# Reading a minibinder's interface with a sulfur carrier protein

The target is the molybdopterin synthase sulfur carrier subunit from a Phycisphaerae bacterium: MAEDKLSCKVLFFAAAAEAVGEREQTITVGIGSTVADVFDHFASMHTALTSLQQTCAFAIDEKLVHIDTEVTDGCTMAVLPPVSGG

The starting design is a minibinder of 70 residues: QDYESEKFSLSHVKMMIKNLKATIEQLEKILKTGKKEGPFAKFSRKELKEDLKFYKKVLAMYQEVLALKQ

Structure prediction before any mutation:
Amino acid sequence: MAEDKLSCKVLFFAAAAEAVGEREQTITVGIGSTVADVFDHFASMHTALTSLQQTCAFAIDEKLVHIDTEVTDGCTMAVLPPVSGG
Amino acid sequence: QDYESEKFSLSHVKMMIKNLKATIEQLEKILKTGKKEGPFAKFSRKELKEDLKFYKKVLAMYQEVLALKQ
């Protein structure tokens, strides 16, 4: 039972997908976790993500959100960095 | 449409709109020319089209936030 945990699907775009090596992953996090917490989890495993956070757009269920927005159980979070070297 | 607009500064919104427009332009160029460049070089045409749709949706959301702040 995951009443104190929730499941979030994360979609990685552009440089974020390159950094993670996948376009989609699922993560289990504690209740109260934010977009920033989810991003930091993946950045701890994929250091190329670390520099992207401040330039990324984030969405939950196709709605624009801020990095301190809490994720919800069963949501889809999107990580959208701009192109690099523009 | 409430996109938590009060949490984004005007300067951040303007920066994101500029960056998203640049990203969309690159995706459109790759799809038109077939010349893969940048972080999109390893993605299939289907993936690039899906990405373009989503980047356009996010741009529209930021443009709505900008309108609310002006």

The site centers on a hydrophobic strand surface formed by target F13, A57, A78 and L80. Around it lie target A14 and R23, a loop running from target E62 through L64 to H66, and the target's tail at P81, P82 and V83. The binder covers this surface with two helices and two loops.

All structures and effects on binding described here come from computation, and none has been measured. Each mutant is compared with the baseline, the best design up to that point. Edits are always in the binder, and target residues are labeled as such.

## The helices and the loops beside them

F54→M + M61→Q is predicted to strengthen binding. Both positions lie in helix 2. M54 keeps the ring's contacts with target F13, E62 and L80 but gives up target A78. Q61 lies along target K63 and L64, as methionine does, and adds hydrogen bonds to the backbone of target E62 and L64. An amide suits exposed backbone, which may explain the gain, although neither edit is tested alone. Both enter the baseline.

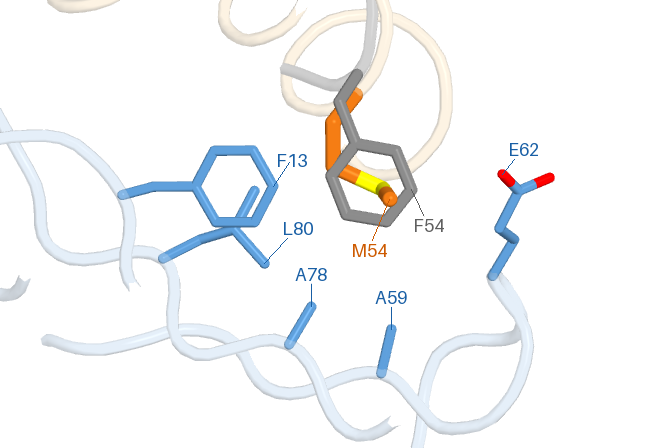
F54→M near target F13, E62, A78 and L80, with the old side chain gray, the new one orange and target residues blue. Only one of the repeated predictions is pictured each time, with dashes for its possible hydrogen bonds; the text follows the consensus of the predictions, so the two can differ.

A22→G + K56→R leaves predicted affinity about the same. Position 22 in helix 1 only grazes target V83 in either form, and neither side chain at 56 in helix 2 engages the target steadily. The baseline stays.

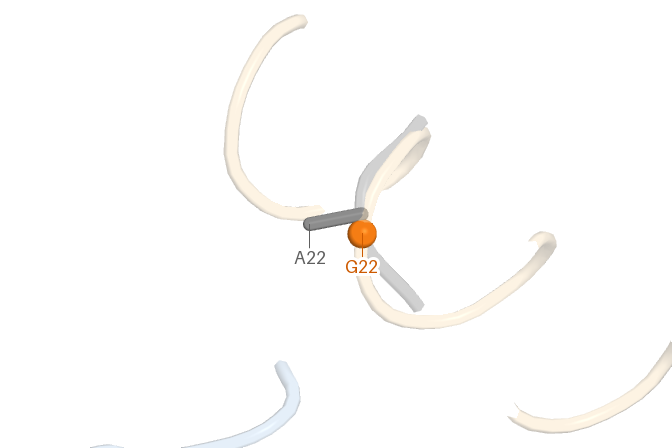
A22→G, with no target residue near enough to show.

With F8→R + Q61→D, predicted affinity falls. In the N-terminal loop, R8 still rests against target L64 and H66. D61 keeps the hydrogen bond to target L64 but loses the one to target E62, along with the contact with target K63. Aspartate is shorter than glutamine and lacks its donor group, a plausible cost, though the new charge at 8 may also matter. Neither edit is kept.

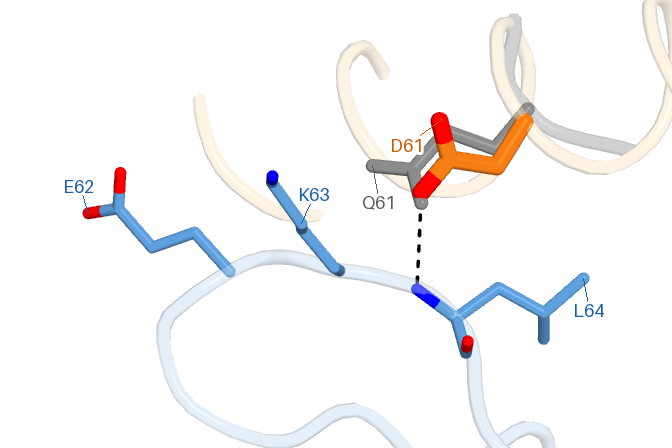
Q61→D beside target E62, K63 and L64.

F40→Y + M54→N ranks about level with the baseline and is not adopted. In the loop between the helices, Y40 holds target A14 but lets go of target V83. N54 retains target F13 while losing target E62 and L80. The contacts alone would suggest a penalty, so these particular ones may be dispensable.

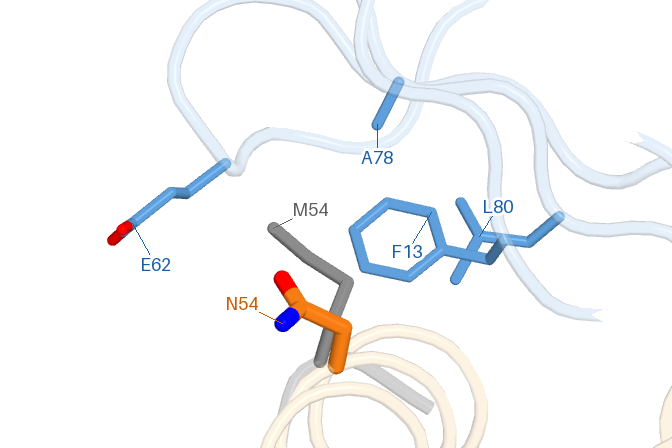
M54→N among target F13, E62, A78 and L80.

F8→M + F40→I + F43→D + Q61→L is predicted to weaken binding greatly. M8 only brushes target L64 and H66, where the ring sits firmly. I40 loses target A14 and V83, and D43 loses target A17. L61 still meets target L64, but its side chain cannot form hydrogen bonds. Removing aromatic packing and polar anchoring together probably explains the drop, with no way to apportion it. The mutant is discarded.

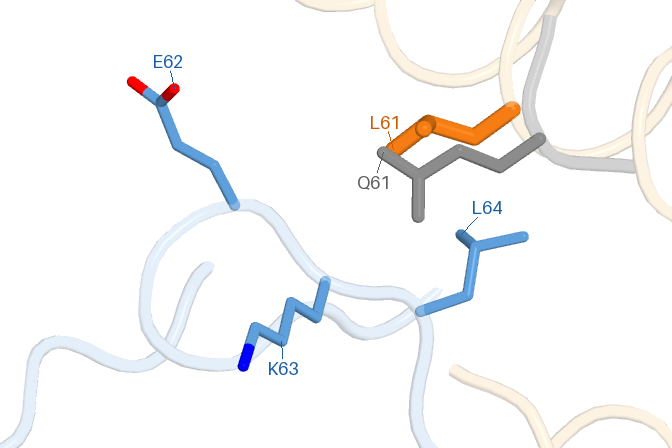
Q61→L against target E62, K63 and L64.

M16→I + Q26→E + F43→M + V65→I makes little difference to predicted binding. In helix 1, I16 keeps target T55 but loses target A57, and E26 stays against target V83. M43 leaves target A17, while binder I65 turns a glancing contact with target L64 into a fuller one. Gains and losses may cancel, and the baseline is unchanged.

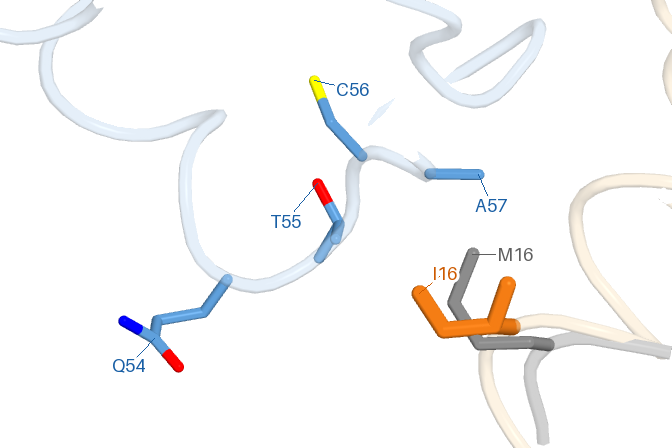
M16→I near target T55 and A57.

For A22→P + F40→L + Y55→N + Q61→E, predicted affinity falls sharply. In helix 2, Y55 lies against target F13 and L80 and hydrogen-bonds to the backbone of target P81, whereas the small N55 scarcely reaches target L80. L40 loses target A14, and E61 loses the bond to the backbone of target E62. Proline may also distort helix 1. Any of these could contribute, and none is carried forward.

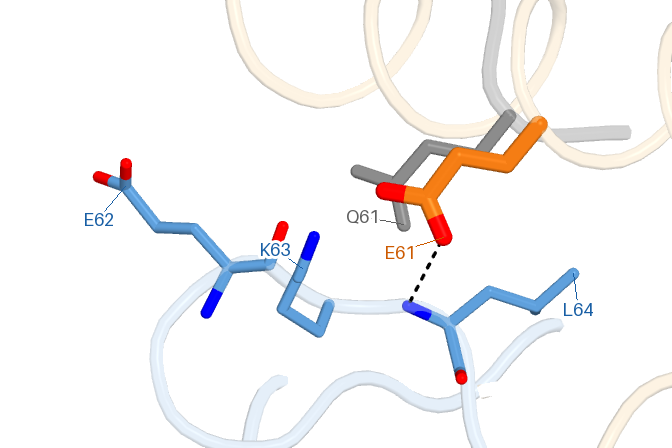
Q61→E alongside target E62, K63 and L64.

E4→L + F8→I is predicted to leave binding much as it is. L4 trades a hydrogen bond with target T69 for nonpolar contact with target L64, V65 and H66. I8 keeps target H66 but loses target L64. The N-terminal loop seems simply to redistribute its packing, and the baseline stands.

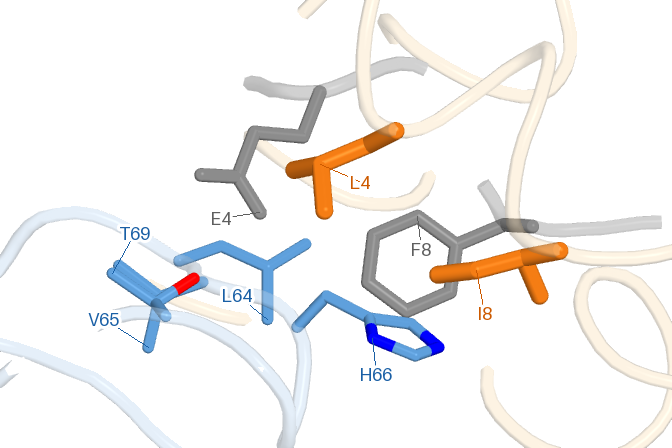
E4→L + F8→I near target L64, V65, H66 and T69.

## The rim around target F13 and L80

D51→E is predicted to improve binding. Both acids sit against target F13 from helix 2. Aspartate forms a salt bridge with target R23, while glutamate in this model instead hydrogen-bonds to the backbone of target A14. The extra methylene probably lets the carboxylate reach a backbone NH. As the only edit, E51 earns the credit, and it joins the baseline.

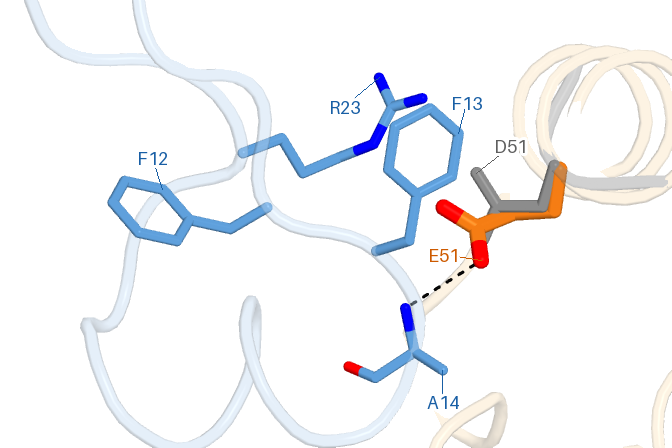
D51→E beside target F13, A14 and R23.

K7→S + Q26→S + F40→N + K57→E ranks worse. S7 still touches target H66, but S26 and N40 retain only faint contact with target V83 and A14, respectively. In helix 2, K57 forms a salt bridge with target E62. Glutamate removes it and puts an acid near an acid, a likely part of the cost. The edits are dropped.

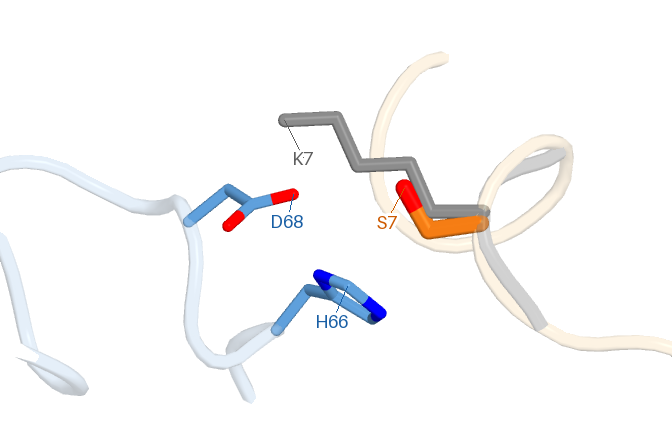
K7→S near target H66 and D68.

After T23→A, predicted affinity holds roughly steady. Alanine in helix 1 still contacts target V83 but cannot make threonine's hydrogen bond to that residue's backbone. The bond appears to add little, perhaps because water can replace it. The baseline keeps T23.

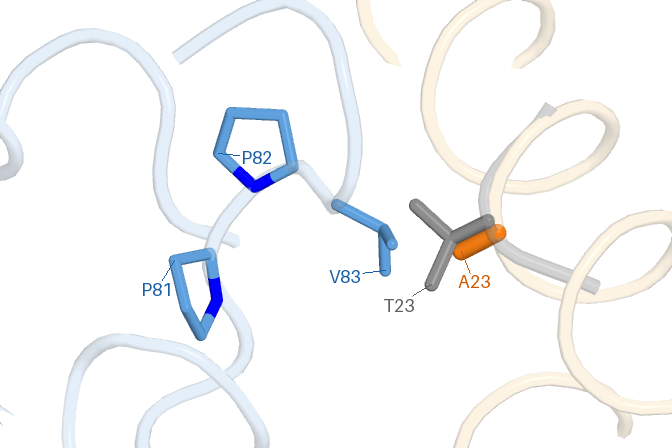
T23→A beside target P81, P82 and V83.

E51→R + V58→P is predicted to impair binding severely. The complex cannot be modelled reliably, so the new contacts are unknown. In the baseline, E51 engages target F13 and A14, and V58 covers target L80. Arginine cannot accept the backbone hydrogen bond and may repel target R23, while proline could break helix 2. Neither is retained.

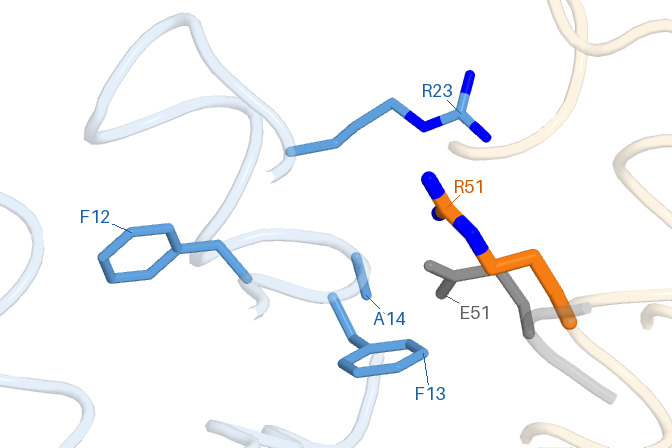
E51→R with target F13, A14 and R23.

E4→N + S11→A + Q26→K + K53→R is predicted to boost binding. In helix 2, R53 forms a salt bridge with target E62, where K53 has no lasting contact, though binder E50 now also lies near that acid. N4 gives up hydrogen bonds to target H66 and T69, position 11 stays off the interface, and K26 preserves the contact with target V83. The new salt bridge is a reasonable explanation, but it is not isolated. All four edits pass into the baseline.

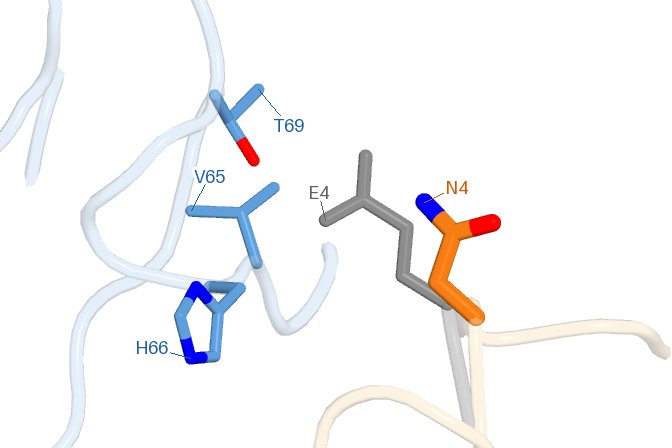
E4→N near target V65, H66 and T69.

## Target F13, R23 and the tail

E47→R + Y55→A is predicted to diminish binding. In helix 2, R47 gains a hydrogen bond to the backbone of target F12 but replaces a salt bridge to target R23 with a pairing of like charges. A55 loses the tyrosine's contacts with target F13, A14 and P81 and only skims target L80. Repulsion and an unfilled hydrophobic surface are both plausible causes. The baseline keeps E47 and Y55.

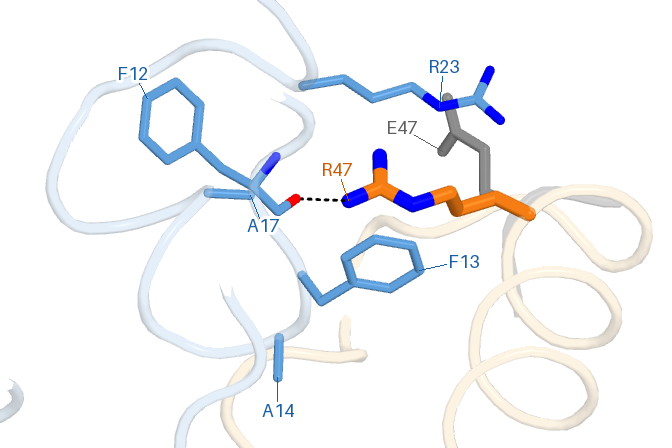
E47→R near target F12, F13 and R23.

E51→D + M54→F, which restores two starting residues, ranks worse. In the current baseline, E51 reaches both the backbone of target A14 and the charge of target R23, whereas D51 keeps only the contact with target F13. F54 regains target A78, but the pair still falls short. This agrees with the earlier result for D51→E without establishing a preference at 54. Both edits are set aside.

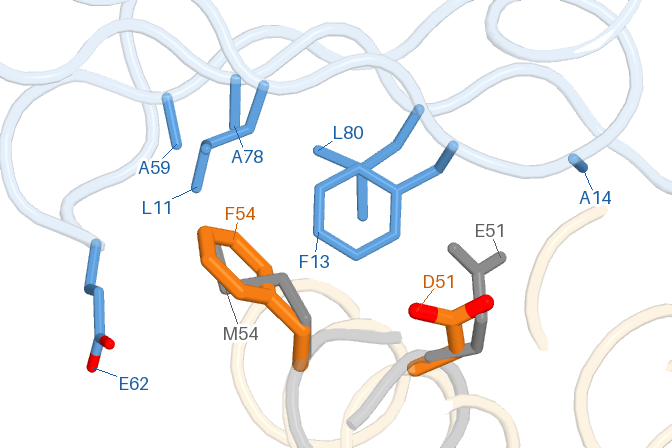
E51→D + M54→F among target F13, A14, E62, A78 and L80.

Predicted affinity falls with A22→Y + F40→D + F43→Y + E51→I. Y22 makes no lasting contact, and Y43 leans on target R23 as F43 now does. D40 loses target A14, and neighboring binder P39 comes away from target A14 and A15. I51 preserves the contact with target F13 but neither polar interaction. A looser hold around target A14 is the likely cost, and the mutant is not kept.

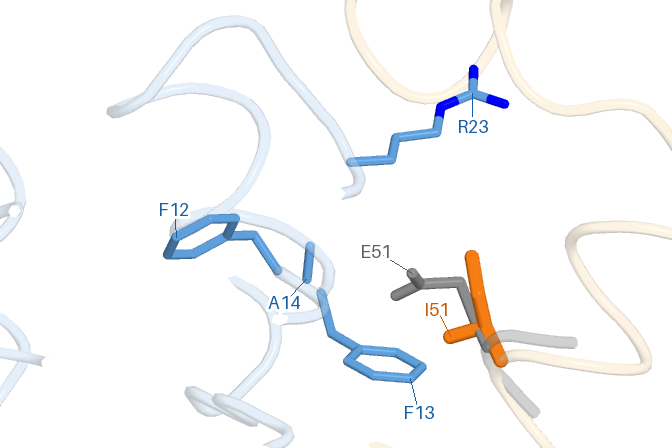
E51→I beside target F13, A14 and R23.

T23→W is predicted to weaken binding. Tryptophan touches target A14 as well as target V83, but loses the backbone hydrogen bond. Since alanine loses that bond without a clear penalty, bulk is the likelier problem. Consistent with a shifted fit, K26 separates from target V83 and F43 from target R23. T23 remains.

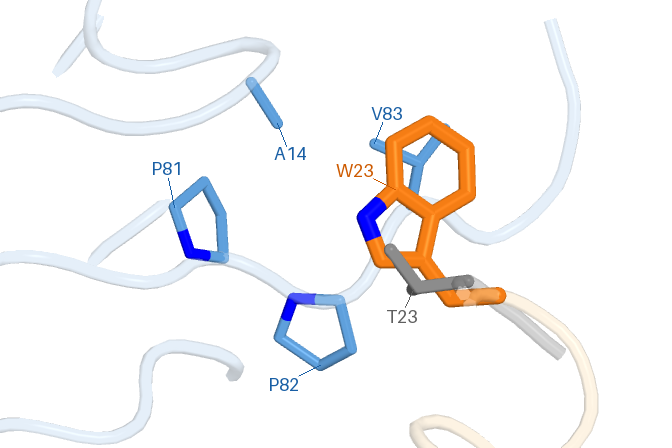
T23→W near target A14, P81, P82 and V83.

## The whole interface

The best design carries E4→N + S11→A + Q26→K + D51→E + K53→R + F54→M + M61→Q. It ranks far better than the start, and its interface is predicted with confidence.

Its sequence is: QDYNSEKFSLAHVKMMIKNLKATIEKLEKILKTGKKEGPFAKFSRKELKEELRMYKKVLAQYQEVLALKQ

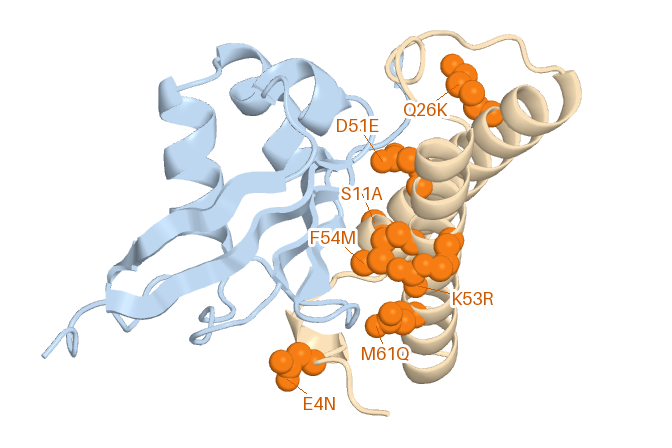
The final complex, with the target pale blue, the binder pale orange and side chains that differ from the start as orange spheres.

The predictions favor a helix 2 that covers target F13 and L80 with M54, Y55 and V58 and places polar groups around that patch. The clearest preference is for glutamate at 51, long enough to reach the backbone of target A14. Evidence from combined edits supports a large aromatic residue at 55 and glutamine at 61, which can both donate and accept hydrogen bonds along the target backbone. It also supports complementary charges, with E47 facing target R23, and R53 and K57 facing target E62.

Outside that helix, the predictions lean toward an aromatic residue at 40 against target A14 and a small one at 23 beside target V83. Positions 4, 16, 26 and 54 appear more tolerant. The changes to avoid, on these predictions, are great bulk at 23 and, less separably, prolines within the helices, reversed charges at 47, 51 or 57, and small replacements for the rings at 40 and 55.